The target was the transcriptional coactivator p15 (PC4) C-terminal domain-containing protein from Eubacteriales.

Target sequence: MAQTQFEIVRHLHSFPIVEGAKYQKEVNLVSWYGKEPKYDIRGWSEEQGYKKPGRGISLSEEEFRELISIGEDLLY

Starting minibinder, 84 residues: SLKELLSEFASKLIDFFNAEDAKPVLEEIAETDDPEEAKKIADKAYDEAMESDDENADKMATAIIVFLLFYKIAWRLLEKKKKQ

The predicted pose of the binder on its target:
Amino acid sequence: MAQTQFEIVRHLHSFPIVEGAKYQKEVNLVSWYGKEPKYDIRGWSEEQGYKKPGRGISLSEEEFRELISIGEDLLY
Amino acid sequence: SLKELLSEFASKLIDFFNAEDAKPVLEEIAETDDPEEAKKIADKAYDEAMESDDENADKMATAIIVFLLFYKIAWRLLEKKKKQ
Repeated sequence: MAQTQFEIVRHLHSFPIVEGAKYQKEVNLVSWYGKEPKYDIRGWSEEQGYKKPGRGISLSEEEFRELISIGEDLLY
Repeated sequence: SLKELLSEFASKLIDFFNAEDAKPVLEEIAETDDPEEAKKIADKAYDEAMESDDENADKMATAIIVFLLFYKIAWRLLEKKKKQ
């Protein structure tokens, strides 16, 4: 049962790299186990060229918009 | 002020993710005047959460990484407000 755990469908954003940090923080569209892609905010480590997912969250488009709206409320 | 804005972001993120355990770290980041130092604090805390067995570690790590996004936004806003 060799199912791909994740597939980064689209890269959206990388936060700046800090020397010594083990995880690169990113925002992506990710398909988990072949499911419909969702917004994903997560740290990623790398082992010999292979991306390894850290902890984070997978959000529907509606949930992602709600999260972003927090910042928009403060802008206006 | 920047600290008040960041504290408001932190409170909303803690509520959104139910991540009360992240509050001390987010407040430390909010009080930091240097974006590079703030990023180092956040990355250290994220790495620690990744090593944690705490059932809330996912929420904590998530709150930290999302707060970094808003930290960048808040610094951009601060630069605009200097011209008021």

All structures and binding effects here were computed rather than measured, and could be mistaken.

The first candidate was M50Q+K72R. The binder's Met50, in helix 3, lay against target Tyr23, Gly54 and Arg55, while its Lys72, in helix 4, touched target Phe15. Predicted affinity increased over the start, making this the running best. Gln50 kept the packing and added hydrogen bonds with Arg55, and Arg72 moved to target Pro16. An amide plausibly suits the loop's exposed backbone, though neither substitution was tested alone.

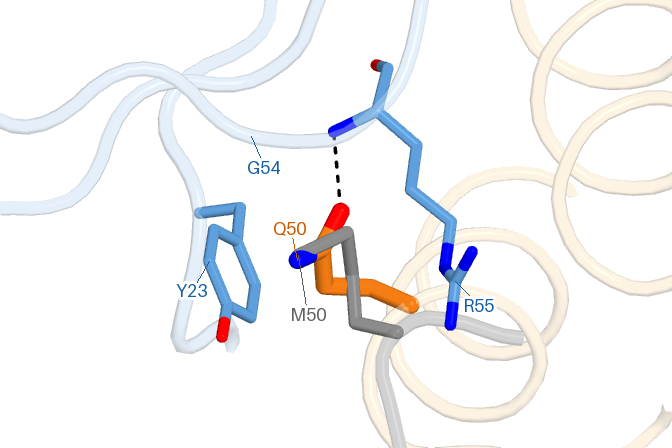
M50Q beside target Tyr23, Gly54 and Arg55, with the old side chain gray, the new one orange and target residues blue. Dashes in these pictures mark polar contacts in a single prediction; some don't hold up in repeat predictions, and the text doesn't count them.

A61V+L77K changed helix 4 where Ala61 met target Arg55 and Leu77 met target Leu75. The computed change in binding was negligible, so the running best stood. Val61 still touched Arg55, and Lys77 hydrogen-bonded to the Leu75 backbone. Binder Glu51 gained a salt bridge to target Lys22, perhaps offsetting hydrogen bonds lost by binder Tyr46.

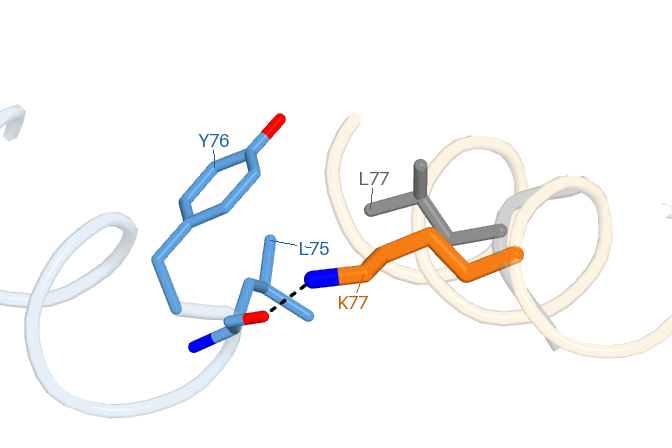
L77K near target Leu75 and Tyr76, with the old binder laid onto the new pose.

A57Q+A61E replaced two helix 4 alanines that rested on target Arg55. Predicted binding deteriorated sharply versus the running best. No reliable pose emerged, so crowding around Arg55 by the longer side chains is only a guess.

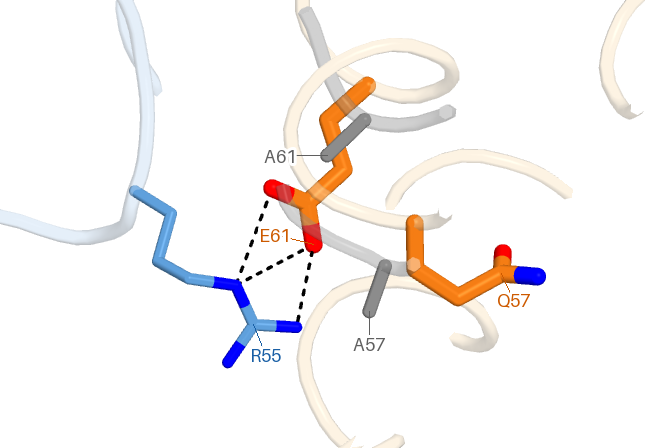
A61E and A57Q with target Arg55.

F9K+L13M altered helix 1, where Phe9 covered target Gly71 and Leu74 and Leu13 grazed target Leu67. Afterwards, the target was expected to be bound about as well as by the running best, which was retained. Both new residues reached target Ile70, and Lys9 kept Leu74 while forming a salt bridge with target Asp73. That pairing may have compensated for the missing ring.

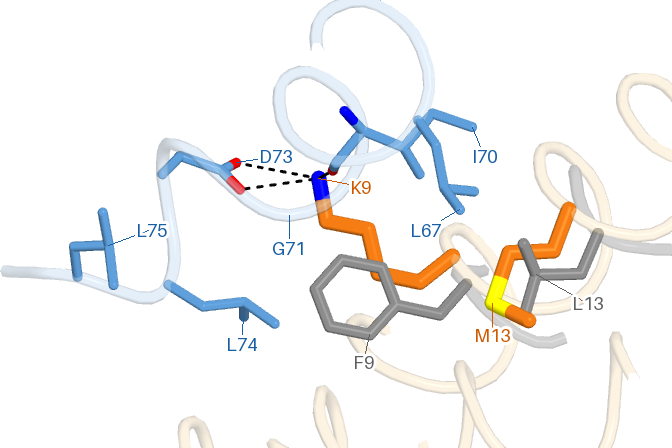
F9K and L13M with target Leu67, Ile70, Asp73 and Leu74.

L5I+F9I changed the same phenylalanine along with binder Leu5, which contacted target Leu74 and Leu75. The prediction placed it above the running best, and both substitutions were carried forward. Ile5 only brushed those leucines, but Ile9 settled against both, and binder Leu77 reached target Tyr76. A branched aliphatic side chain may fit this patch better than a ring, although the credit belongs to the pair.

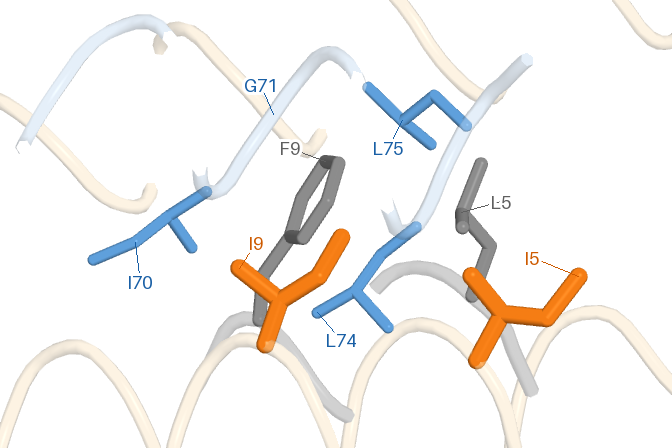
F9I and L5I with target Ile70, Gly71, Leu74 and Leu75.

In E8L+V66L, the original Glu8 leaned on target Leu74, and Val66, in helix 4, sat against target Ile41 and Leu67. Modelled affinity decreased greatly relative to the running best. Both leucines kept the same partners, so the contacts explain little; position 66 may lack room for a larger residue.

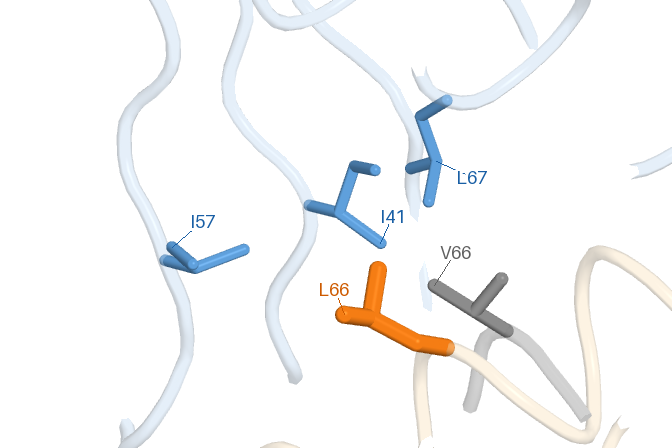
V66L with target Ile41, Ile57 and Leu67.

D58Y replaced a helix 4 aspartate that lay along target Arg55 in a salt bridge. The predicted change in binding was a decrease. Tyr58 still touched Arg55 and hydrogen-bonded to the backbone of target Gly56, but this apparently did not repay the lost charge pair.

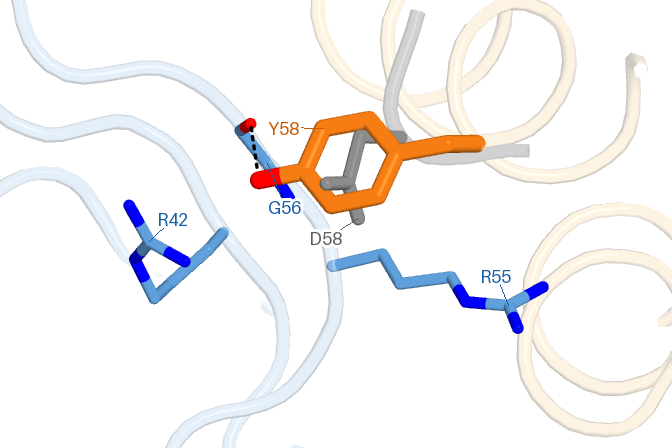
D58Y with target Arg42, Arg55 and Gly56.

E8F+T62W put aromatics in place of Glu8, beside target Leu74, and Thr62, which faced target Ile57 from helix 4. Computed binding deteriorated severely versus the running best. Phe8 kept Leu74, and Trp62 added a hydrogen bond to the target Gly56 backbone, yet binder Ile9 and Phe16 lost contacts along the target's helix. The added bulk may have shifted helix 1.

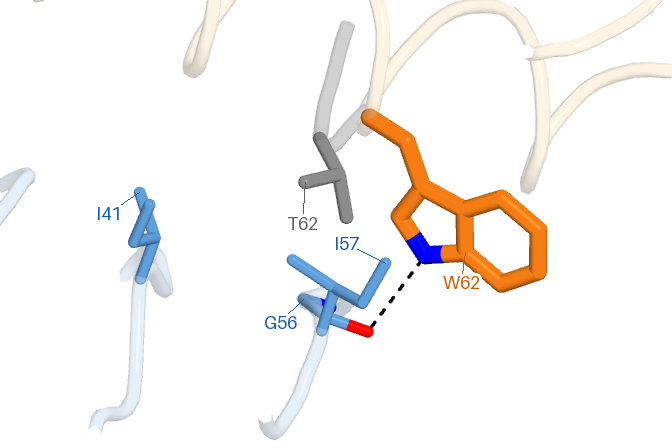
T62W with target Ile41, Gly56 and Ile57.

F16Y+D58R changed the salt-bridging Asp58 together with Phe16, which spread from helix 1 across target Glu63, Glu66, Leu67 and Ile70. The target was then predicted to be bound far worse than by the running best. Tyr16 found no stable partner, and Arg58 brought positive charge close to target Arg55. Lost packing and repulsion could both have contributed.

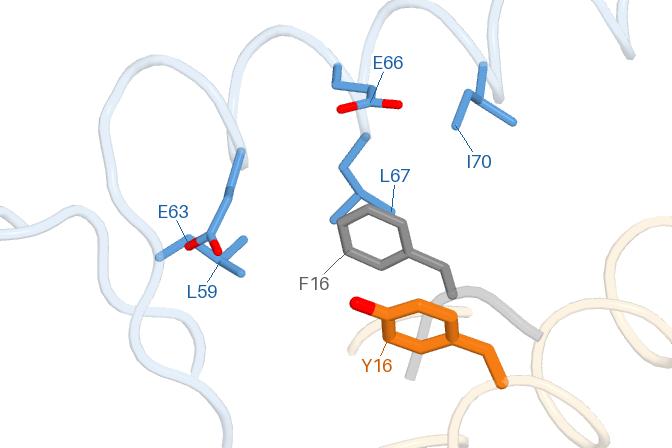
F16Y with target Leu59, Glu63, Glu66, Leu67 and Ile70.

Q50D shortened and charged the binder residue that lay against target Tyr23, Gly54 and Arg55. The calculation placed it below the running best. Asp50 kept the Arg55 hydrogen bonds and also bonded to Tyr23, but lost Gly54. This site seems to prefer a longer, neutral side chain despite the nearby arginine.

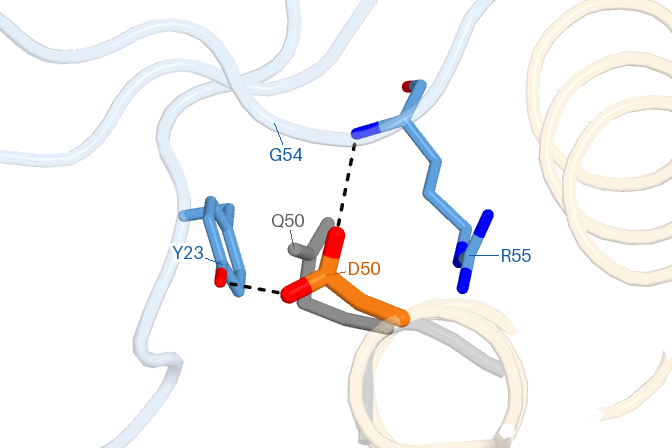
Q50D with target Tyr23, Gly54 and Arg55.

L13M+F70I involved binder Leu13, now touching target Ile70, and binder Phe70, which lay over target Gly71. Predicted affinity fell steeply relative to the running best. Met13 made no lasting contact, and the new isoleucine met target Leu67 instead of Gly71. Since L13M had been tolerated in another pairing, suspicion falls on losing the ring, which can fill the hollow a glycine leaves on a helix.

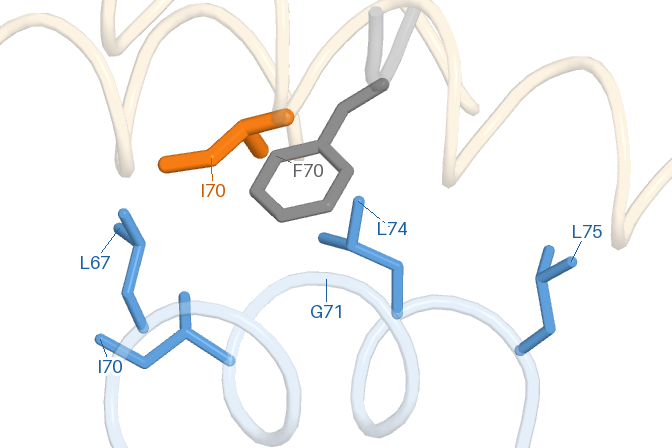
F70I with target Leu67, Ile70, Gly71 and Leu74.

I9F+Q50M restored two starting residues, replacing Ile9 on target Leu74 and Leu75 and Gln50 on the target's Arg55 loop. The computed effect was a decrease in binding. Phe9 traded Leu75 for target Ile70 and Gly71, and Met50 packed without hydrogen bonds. This agreed with the earlier gains but did not separate the two positions.

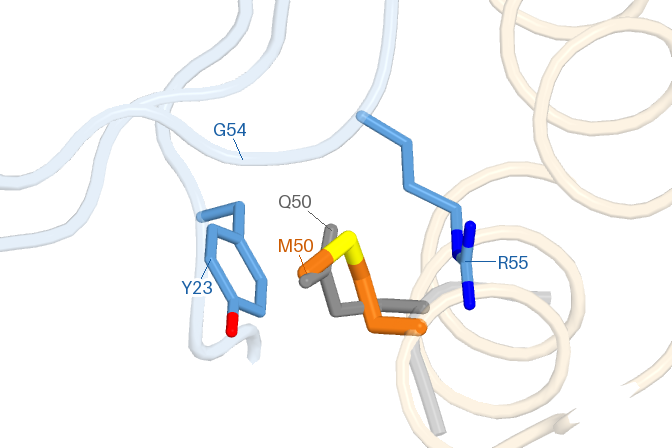
Q50M with target Tyr23, Gly54 and Arg55.

L69Y enlarged a helix 4 leucine that touched target Phe15. Predicted binding improved over the running best, and the substitution was kept. Tyr69 spanned target His13 and Phe15, while binder Phe16 reached target Leu59 and binder Thr62 gained target Ile41 and a hydrogen bond to the target Ile57 backbone. The longer side chain may have seated the binder more snugly.

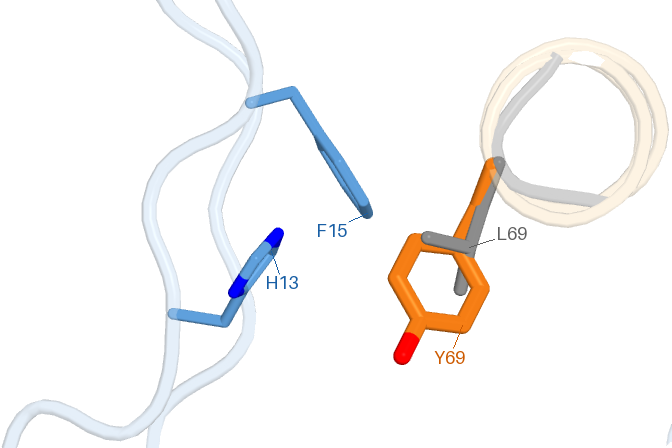
L69Y with target His13 and Phe15.

Q50D+A61D introduced two acids near target Arg55, which Gln50 hydrogen-bonded and Ala61 now only skimmed. Following this pair, the target was expected to be bound much worse than by the running best. Asp61 touched Arg55, while Asp50 lost target Gly54 and the bond to the Arg55 backbone. Q50D alone had cost less, suggesting an extra penalty for burying a carboxylate at position 61.

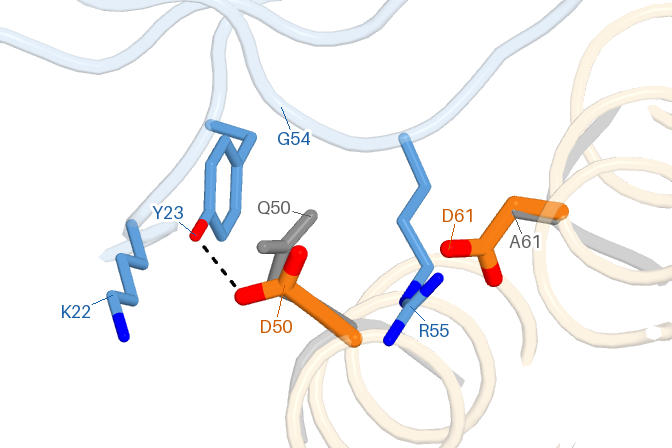
Q50D and A61D with target Lys22, Tyr23, Gly54 and Arg55.

I9N+A74M changed binder Ile9, on target Leu74 and Leu75, and binder Ala74, which scarcely reached Leu75. Modelling placed it far below the running best. Met74 contacted Leu75, but Asn9 held only Leu74, and binder Phe16 lost much of its packing. A short polar residue probably suits these leucines poorly, though Met74 could also have pushed the helices apart.

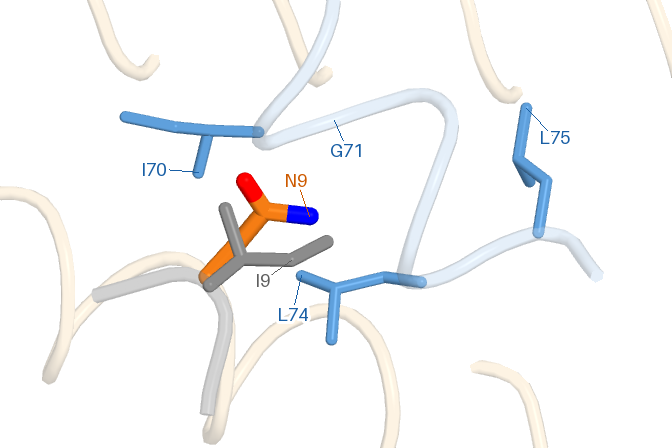
I9N with target Ile70, Gly71, Leu74 and Leu75.

A57S+R72I altered Ala57, against target Arg55, and Arg72, against target Pro16. Predicted affinity roughly matched the running best, which stayed unchanged. Both replacements kept their partners, suggesting that serine was small enough at 57 and that charge was dispensable at 72.

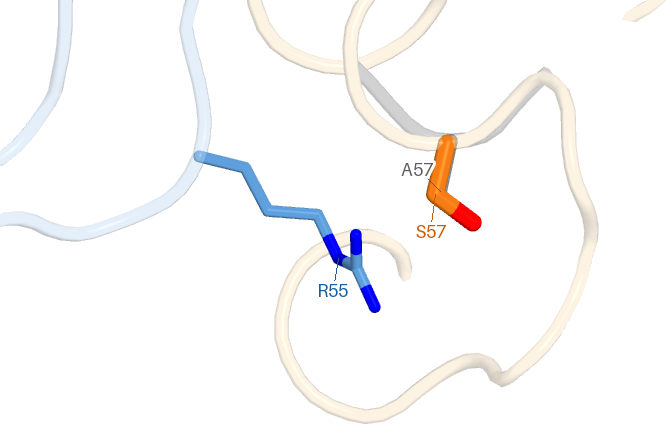
A57S with target Arg55.

I9V+F17V trimmed two helix 1 residues, Ile9 on target Leu74 and Leu75 and Phe17 on target Ile57 and Leu67. The modelled change in binding was a decrease. Val9 reached only Leu74, and Val17 had no consistent contact, so the loss of hydrophobic packing was the likely cause.

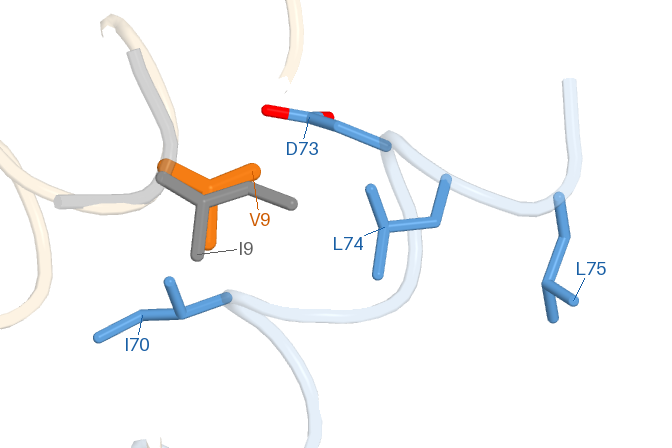
I9V with target Ile70, Asp73, Leu74 and Leu75.

E51D+Y69M changed Glu51, a helix 3 residue grazing target Tyr23, and Tyr69, on target His13 and Phe15. Computed binding held about steady, and the running best remained. Asp51 had no stable partner, and Met69 kept only Phe15, while binder Asp43 gained contacts with target Ile17 and Val18. Reaching His13 therefore seemed inessential.

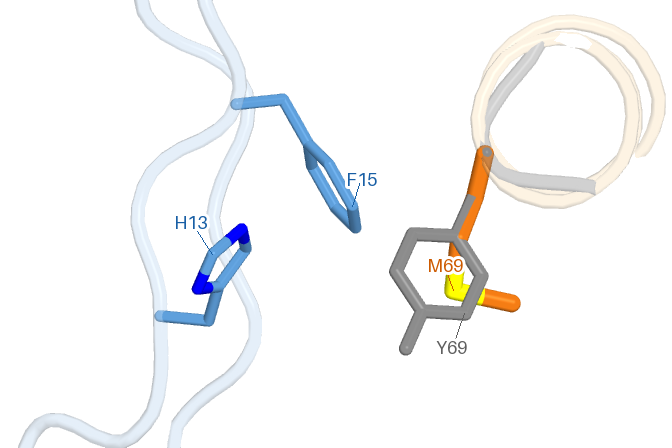
Y69M with target His13 and Phe15.

K39R+R72M replaced Lys39, which touched target Pro16 and Val18 from helix 3 and hydrogen-bonded to the target Ile17 backbone, and Arg72, also on Pro16. The target was predicted to be bound about as well as by the running best, so neither substitution was kept. Arg39 retained the packing without the hydrogen bond, and Met72 made no persistent contact, suggesting a forgiving edge of the interface.

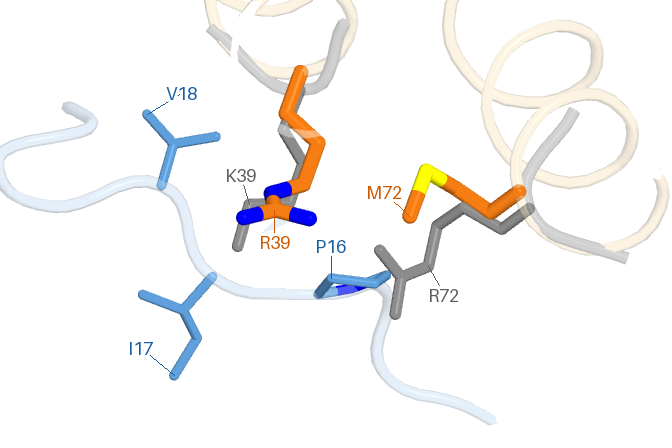
K39R and R72M with target Pro16, Ile17 and Val18.

The best design overall carried L5I+F9I+M50Q+L69Y+K72R. It was predicted to bind far better than the start, with a confidently modelled interface.

Final sequence: SLKEILSEIASKLIDFFNAEDAKPVLEEIAETDDPEEAKKIADKAYDEAQESDDENADKMATAIIVFLYFYRIAWRLLEKKKKQ

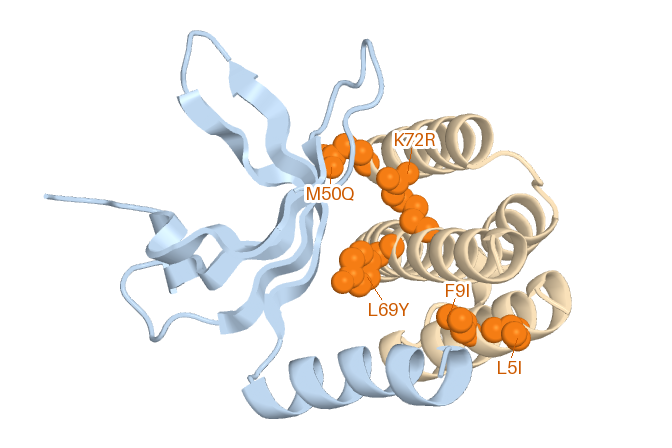
The final complex, with the target pale blue, the binder pale orange and side chains that differ from the start as orange spheres.

The predictions favor a binder that lays a closely fitted hydrophobic face over target Ile41, Ile57 and the helix from Leu67 to Leu75. On the binder, that means isoleucine at 9 (introduced with Ile5), phenylalanines at 16, 17 and 70, and the modestly sized Thr62 and Val66. Lysine, with its long aliphatic stem, also appeared tolerable at 9. Against target Phe15, tyrosine at 69 is preferred to leucine, and methionine may serve as well.

Around target Arg55, they favor a neutral, hydrogen-bonding Gln50, an acidic Asp58 and small uncharged residues at 57 and 61. Binder Asp43, Tyr46 and Ile65 also engage the target, around its Lys25, but were never varied, while positions 39, 51, 72 and 77 appeared tolerant. The predictions argue against aspartate at 50, acids at 61 and losing the negative charge at 58. Less certainly, since those substitutions came in pairs, they also discourage extra bulk at 62 or 66, short side chains at 9 and replacing the interface phenylalanines.